Client: What surface of the target does this nanobody cover? The target is the copper chaperone PCu(A)C from an uncultured Campylobacter species, possibly just one domain.

Target sequence: MIKKSMFIFGLLSSFIFANDIRISDAFAFESPTNSKHGAVFLKIENVGDKDINLIKASSNISDNVELHTHSDENGVIRMIKVDKMTIKAKSSLELKPKHEHIMLLNLKRPITKSTKIQLQLAFDNKSIVTVRNIAIKSR

Starting nanobody: QVQLVESGGGLVRTGGSLRLSCAASGSSLGPYDAKWYRQAPGLQREWIATIGLLGETDYASSVEGRFTGSRENEETVYLYLNNLEPEDTAVYYCEVFDISSAESYWGQGTQVTVSS

Structure prediction before any mutation:
Amino acid sequence: MIKKSMFIFGLLSSFIFANDIRISDAFAFESPTNSKHGAVFLKIENVGDKDINLIKASSNISDNVELHTHSDENGVIRMIKVDKMTIKAKSSLELKPKHEHIMLLNLKRPITKSTKIQLQLAFDNKSIVTVRNIAIKSR
Amino acid sequence: QVQLVESGGGLVRTGGSLRLSCAASGSSLGPYDAKWYRQAPGLQREWIATIGLLGETDYASSVEGRFTGSRENEETVYLYLNNLEPEDTAVYYCEVFDISSAESYWGQGTQVTVSS
């Protein structure tokens, strides 16, 4: 009885911590001519039972990475910098064009089809997720 | 929906100055870069200026030193045309590229005519 319960508890703890955050569908657009900025889009899934917050992002191609969301002020939609993005328990947040996104300011070089973008996403549960294989799409 | 309106064109003598503006109406934009183009009769549209999201500027050699771009606020971009020459006669267009959507918006253009 006790040994069996300890095994189940250990497995549940391991799965909860290791499997709470999933990143998918990551992409960015090629830079337009003479552009110094870009954006990354992706989906963040929270399979855990508590809300989590994305609180910081960093990248190999920019030293100034911001989290952006929509704000609606009396029918005027604004894109604003935020300090965090909340992903509710058992839910997902889709960062997509015209919505939440990760802003890359002052790109070290233009994004081209051969560019390899790497992101690190830091969460308030102390997880850091590295995102590789970010697809580069034409506009 | 985003709509852009260019204004400030007109008839001016050689050596004169104009201020063109490009304003969004009826909506809001994400973070964007703005660009100015011109098209003289019978010629291809040419890029002349970029005013980036953070206010950085870049110019075609044909206008550098005479034209200055700036941003007033989140919705309005200017192009100051100085020391105008007859060769500057064209329809001037602004493009706004929304970085958060990869969508471009264009105005209908404003005519600039420089008389000798």

Consultant: It covers strands carrying H37, M79, H101 and M103, the loop from P32 to K36, and the charged R78, K98 and R139. Numbering runs sequentially along each chain, without an antibody scheme. Every structure and outcome here is a model's prediction, with no lab measurement behind it.

Client: All edits are to the binder, and the parent sequence is the best design so far. What does G30->Q/F97->H do?

Consultant: The predicted effect is positive, so this becomes the parent sequence. In CDR1, G30 only grazes target M79, whereas Q30 hydrogen-bonds to its backbone. In CDR3, H97 still rests on target P32 but gives up phenylalanine's contact with R139. Binder S100 also gains a hydrogen bond to target H70. The new bonds may help, but neither edit can take sole credit.

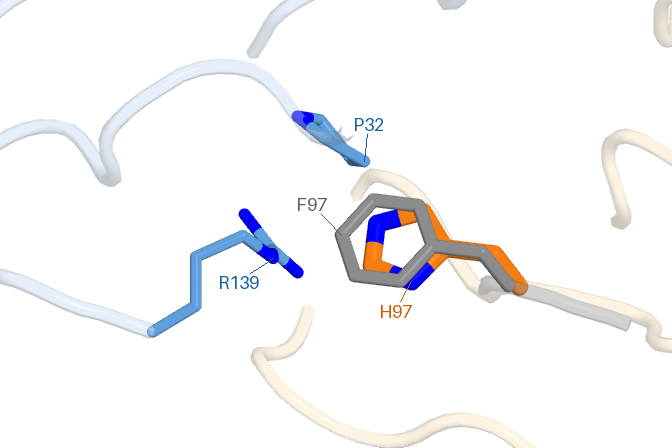
F97->H near target P32 and R139, with the old side chain gray, the new one orange and target residues blue. The close-ups each come from a single predicted structure, whose polar contacts are dashed; only those that persist from model to model count as bonds in the text.

Client: What about S28->G/E56->Q?

Consultant: This variant scores far below the parent sequence, and the model cannot place it reliably. Binder S28 had only brushed target V76, I77 and R78, while E56 in CDR2 hydrogen-bonded to target H37. Lost charge or a floppier CDR1 could matter, but there are no trustworthy new contacts to judge by.

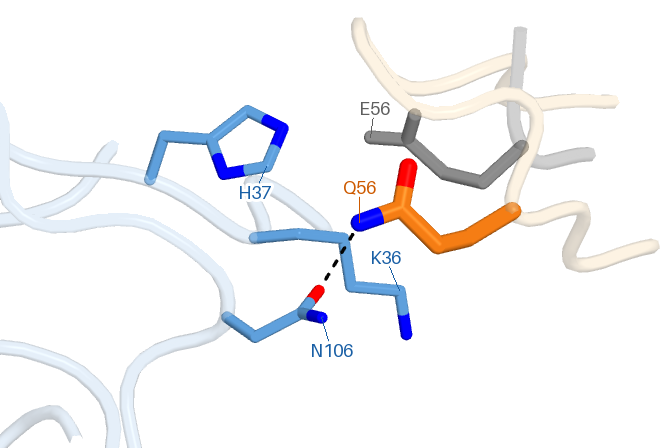
E56->Q beside target K36, H37 and N106.

Client: And S100->D?

Consultant: It is predicted to impair binding. Aspartate keeps serine's contacts with target H70 and H101 and adds F41, but the backbone-to-backbone hydrogen bond with target K98 disappears. This CDR3 site probably prefers a small, neutral side chain.

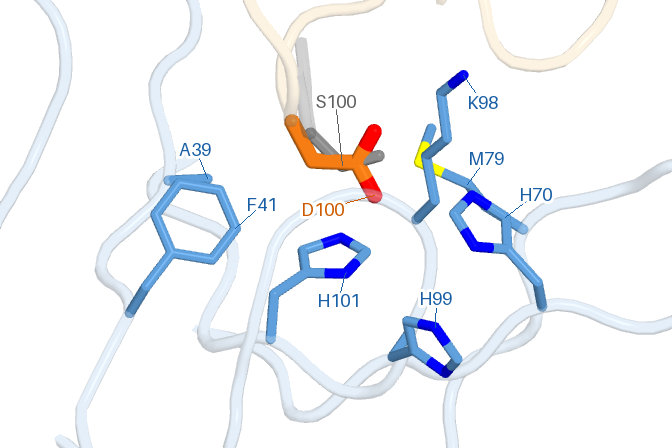
S100->D among target F41, H70, K98 and H101.

Client: How does D98->S fare?

Consultant: It is more likely to bind, by the model, and is carried forward. D98 in CDR3 lies near target K98 and R139 without forming a salt bridge. S98 makes a backbone hydrogen bond to R139, and binder L53 gains contact with target M103. Shedding an unpaired charge may let the loop settle.

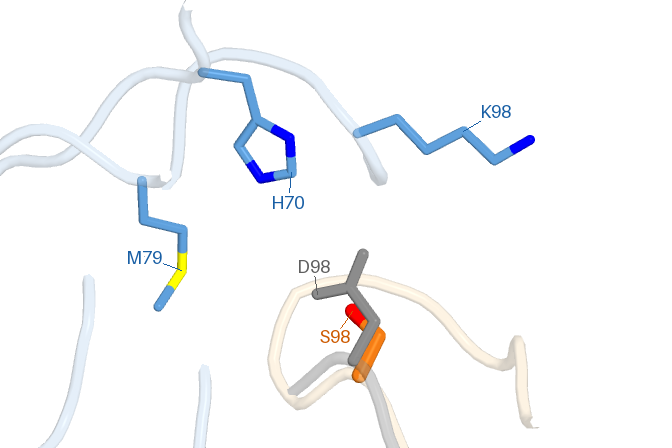
D98->S near target H70, M79 and K98.

Client: What happens with H97->W/S100->D?

Consultant: The pair is computed to be strongly unfavorable. W97 touches target R139 as well as P32, but binder S98 and S101 lose their backbone hydrogen bonds to R139. D100 again lacks the backbone bond to target K98. Tryptophan's bulk may add to the aspartate's cost, though it is never tried alone.

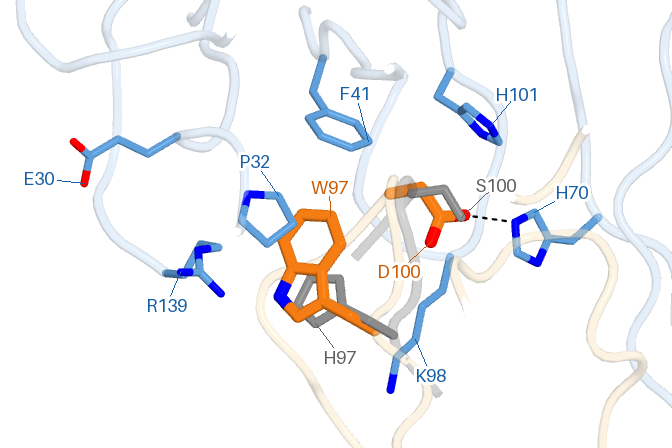
H97->W/S100->D with target P32, H70, K98, H101 and R139.

Client: What does S28->F/A102->S give?

Consultant: A large drop in predicted binding. F28 turns a glancing contact into packing against target I77 and K98, with a backbone bond to I77. In CDR3, S102 keeps alanine's contact with target F29 but not R139. Binder Q30 loses its bond to target M79, and binder L53 leaves M79 and M103, so the new contacts seem to displace more useful ones.

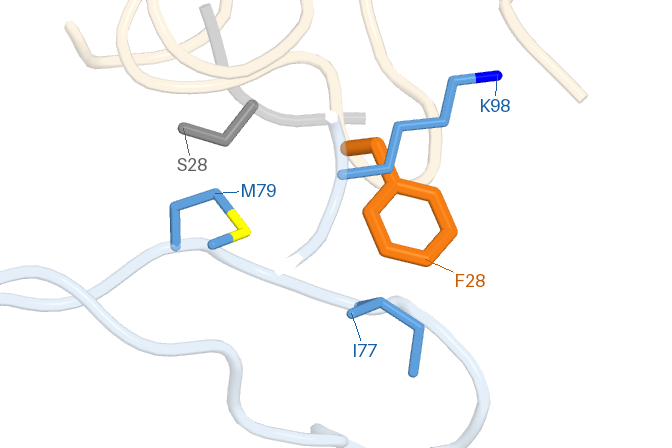
S28->F near target I77, M79 and K98, with the old binder laid onto the new pose.

Client: And L54->D/S101->N?

Consultant: It scores far below the parent sequence. L54 in CDR2 lies against target H37 and L105, whereas D54 hydrogen-bonds to H37 and leaves L105. Binder E56 loses its own bond to H37. N101 keeps serine's backbone bond to target R139 and adds packing on target P97 and K98. Putting a charge beside a greasy leucine is a plausible cause, although the edits are not separated.

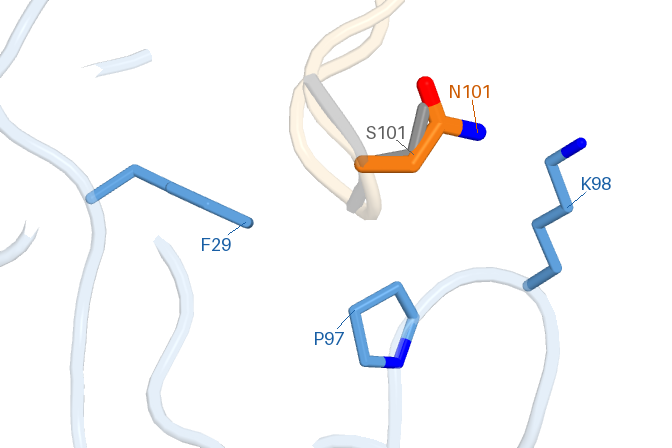
S101->N beside target F29, P97 and K98.

Client: How about P31->W/L54->M?

Consultant: The predicted effect is strongly negative. P31 in CDR1 rests on target M79, while W31 spreads over H68, M79, M103 and L105. M54 retains leucine's partners. Binder residues 26 to 28 now bond to target I77, but Q30 loses its bond to M79, and L53 loses both methionines. The large ring may be rearranging the loops.

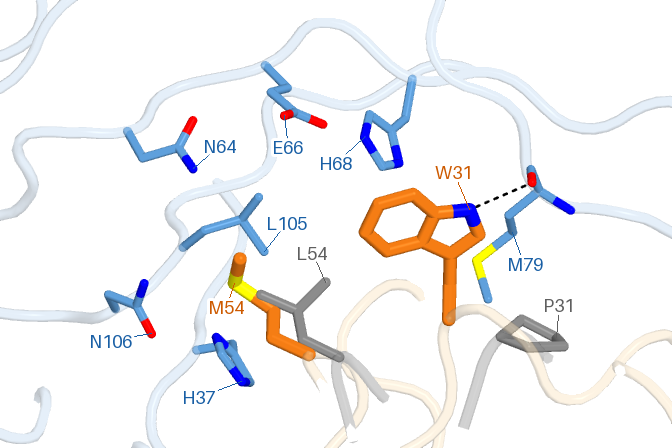
P31->W/L54->M with target H37, H68, M79 and L105.

Client: What comes of E56->T/S98->W?

Consultant: The model finds it much less likely to bind. The shorter T56 no longer hydrogen-bonds to target H37. W98 trades serine's backbone bond to target R139 for contacts with H70, I77 and K98. Binder L53 and L54 also lose packing on target M103 and H37, respectively. Either edit could be responsible.

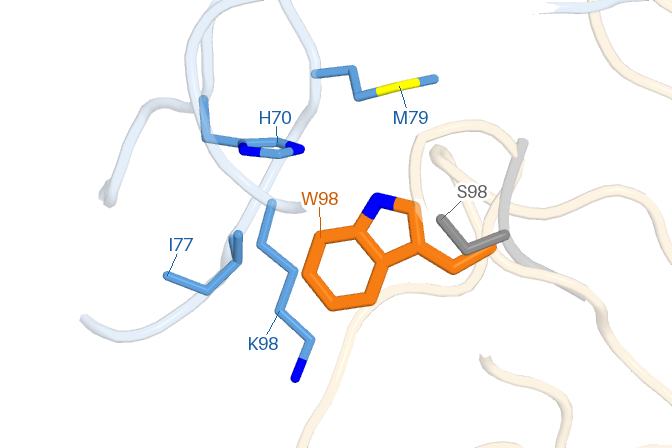
S98->W among target H70, I77, M79 and K98.

Client: And S28->I/S104->Y?

Consultant: That is computed to be highly unfavorable. S28 made only light contact, S104 in CDR3 made no lasting contact, and neither replacement holds onto the target. Yet binder Q30 again loses its bond to target M79, and L53 leaves M79 and M103. The effect is presumably indirect, since the edited residues' own contacts do not explain it.

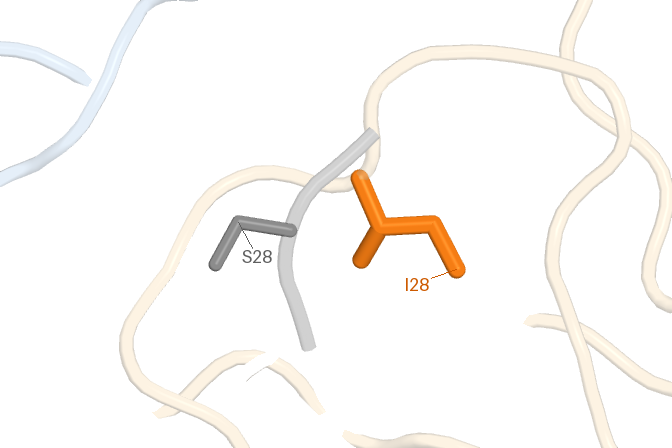
S28->I, with the old binder laid onto the new pose and no target residue near enough to draw.

Client: What does Q30->G/I99->L do?

Consultant: It is predicted to impair binding severely. Returning to glycine removes the packing on target R78 and the bond to M79's backbone. In CDR3, L99 keeps target H37 and M103 but misses G38, which isoleucine reaches. Binder L53's methionine contacts and S100's bond to target H70 go too. Both glutamine's reach and isoleucine's shape may matter.

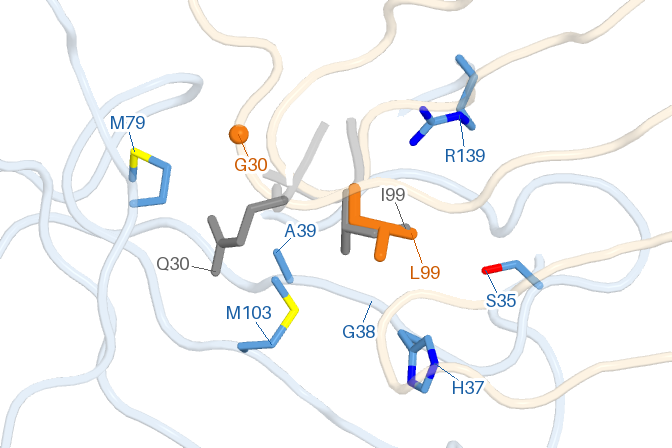
Q30->G/I99->L with target H37, G38, M79 and M103.

Client: How does K35->L/L54->I turn out?

Consultant: It scores above the parent sequence and replaces it. In CDR1, K35's hydrogen bond to the backbone of target T33 gives way to L35 packing against target N34. I54 touches target H37 and L105, just as leucine does. Removing a charge from the interface or refining the nonpolar fit could explain the gain, which belongs to the pair.

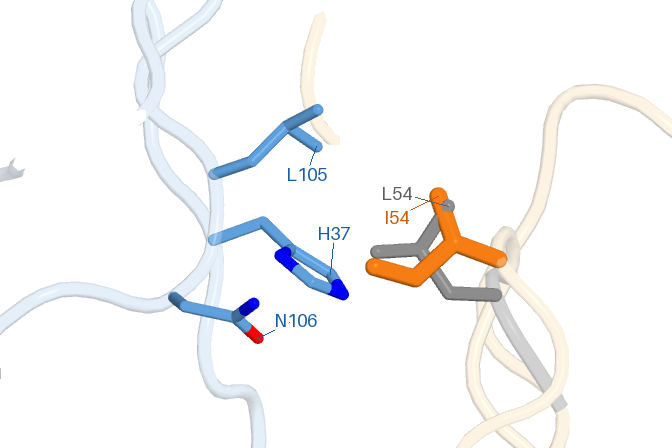
L54->I beside target H37, L105 and N106.

Client: What about L35->F/E56->S?

Consultant: The predicted effect is negative, and large. F35 extends leucine's contact with target N34 to P32 and S35, while S56 still hydrogen-bonds to target H37. However, binder S98 and S101 lose their backbone bonds to target R139. The ring may nudge CDR3 aside, or glutamate's charge may be missed.

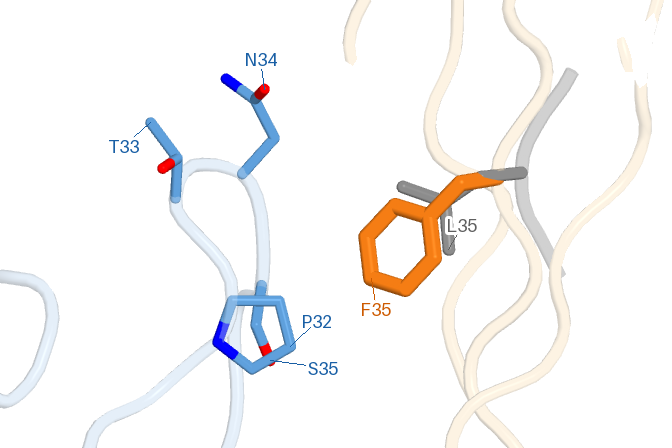
L35->F against target P32, T33, N34 and S35.

Client: And D33->K?

Consultant: It is far less likely to bind, by the model, which finds no dependable pose. D33 in CDR1 hydrogen-bonds to target S35. Lysine is longer and brings positive charge near target K36, so it probably cannot fill that role.

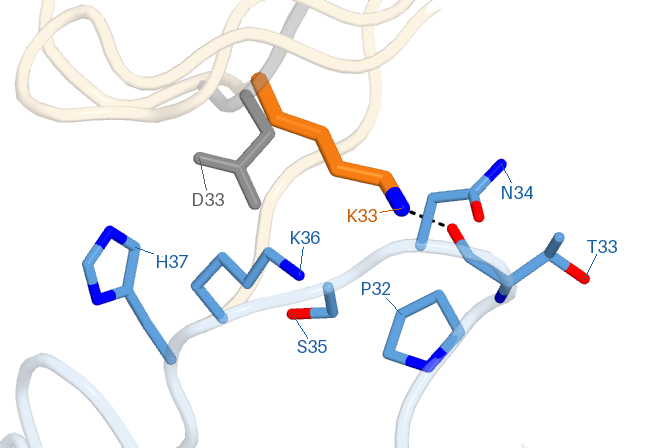
D33->K by the target loop from P32 to H37.

Client: What does S101->K do?

Consultant: It is computed to be unfavorable. Lysine keeps this CDR3 position's packing against target K98 but loses the backbone bond to R139. Repulsion from those positively charged target residues may contribute.

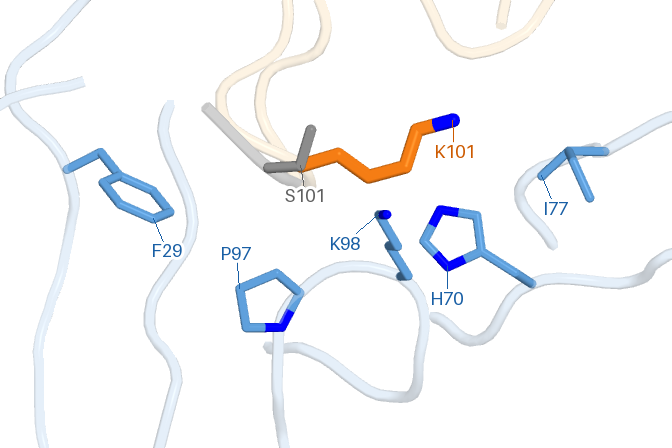
S101->K near target F29, P97 and K98.

Client: Which design comes out best overall?

Consultant: The one carrying G30->Q/K35->L/L54->I/F97->H/D98->S. It scores far above the start, and its predicted interface is confident.

Final sequence: QVQLVESGGGLVRTGGSLRLSCAASGSSLQPYDALWYRQAPGLQREWIATIGLIGETDYASSVEGRFTGSRENEETVYLYLNNLEPEDTAVYYCEVHSISSAESYWGQGTQVTVSS

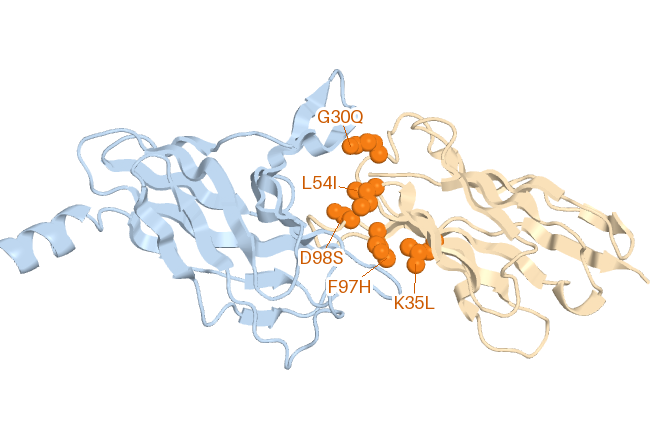
The whole final complex, with the target pale blue, the binder pale orange and side chains that differ from the start as orange spheres.

Client: So what does this target want from a binder?

Consultant: The predictions favor a nonpolar core, with binder L53, I54 and I99 covering target H37, M79, M103 and L105. Around it, binder Q30 bonds to target M79's backbone, D33 to target S35 and E56 to target H37, while binder L35 and H97 rest on target N34 and P32.

They also favor small, neutral side chains at binder 98, 100 and 101, where serines allow backbone bonds to target K98 and R139. Acidic residues suit places where they find a partner: binder D58, E74 and E103 form salt bridges with target K36, R78 and K98, respectively.

The clearest things to avoid, from single edits, are lysine at binder 33 or 101 and aspartate at 98 or 100. Variants with large aromatics at 28, 31, 35 or 98, tryptophan at 97, or any replacement tried for S28 or E56 also score poorly, though always alongside another edit. Extra contacts tend not to pay, by the model, when they cost the hold on target M79, M103 or R139.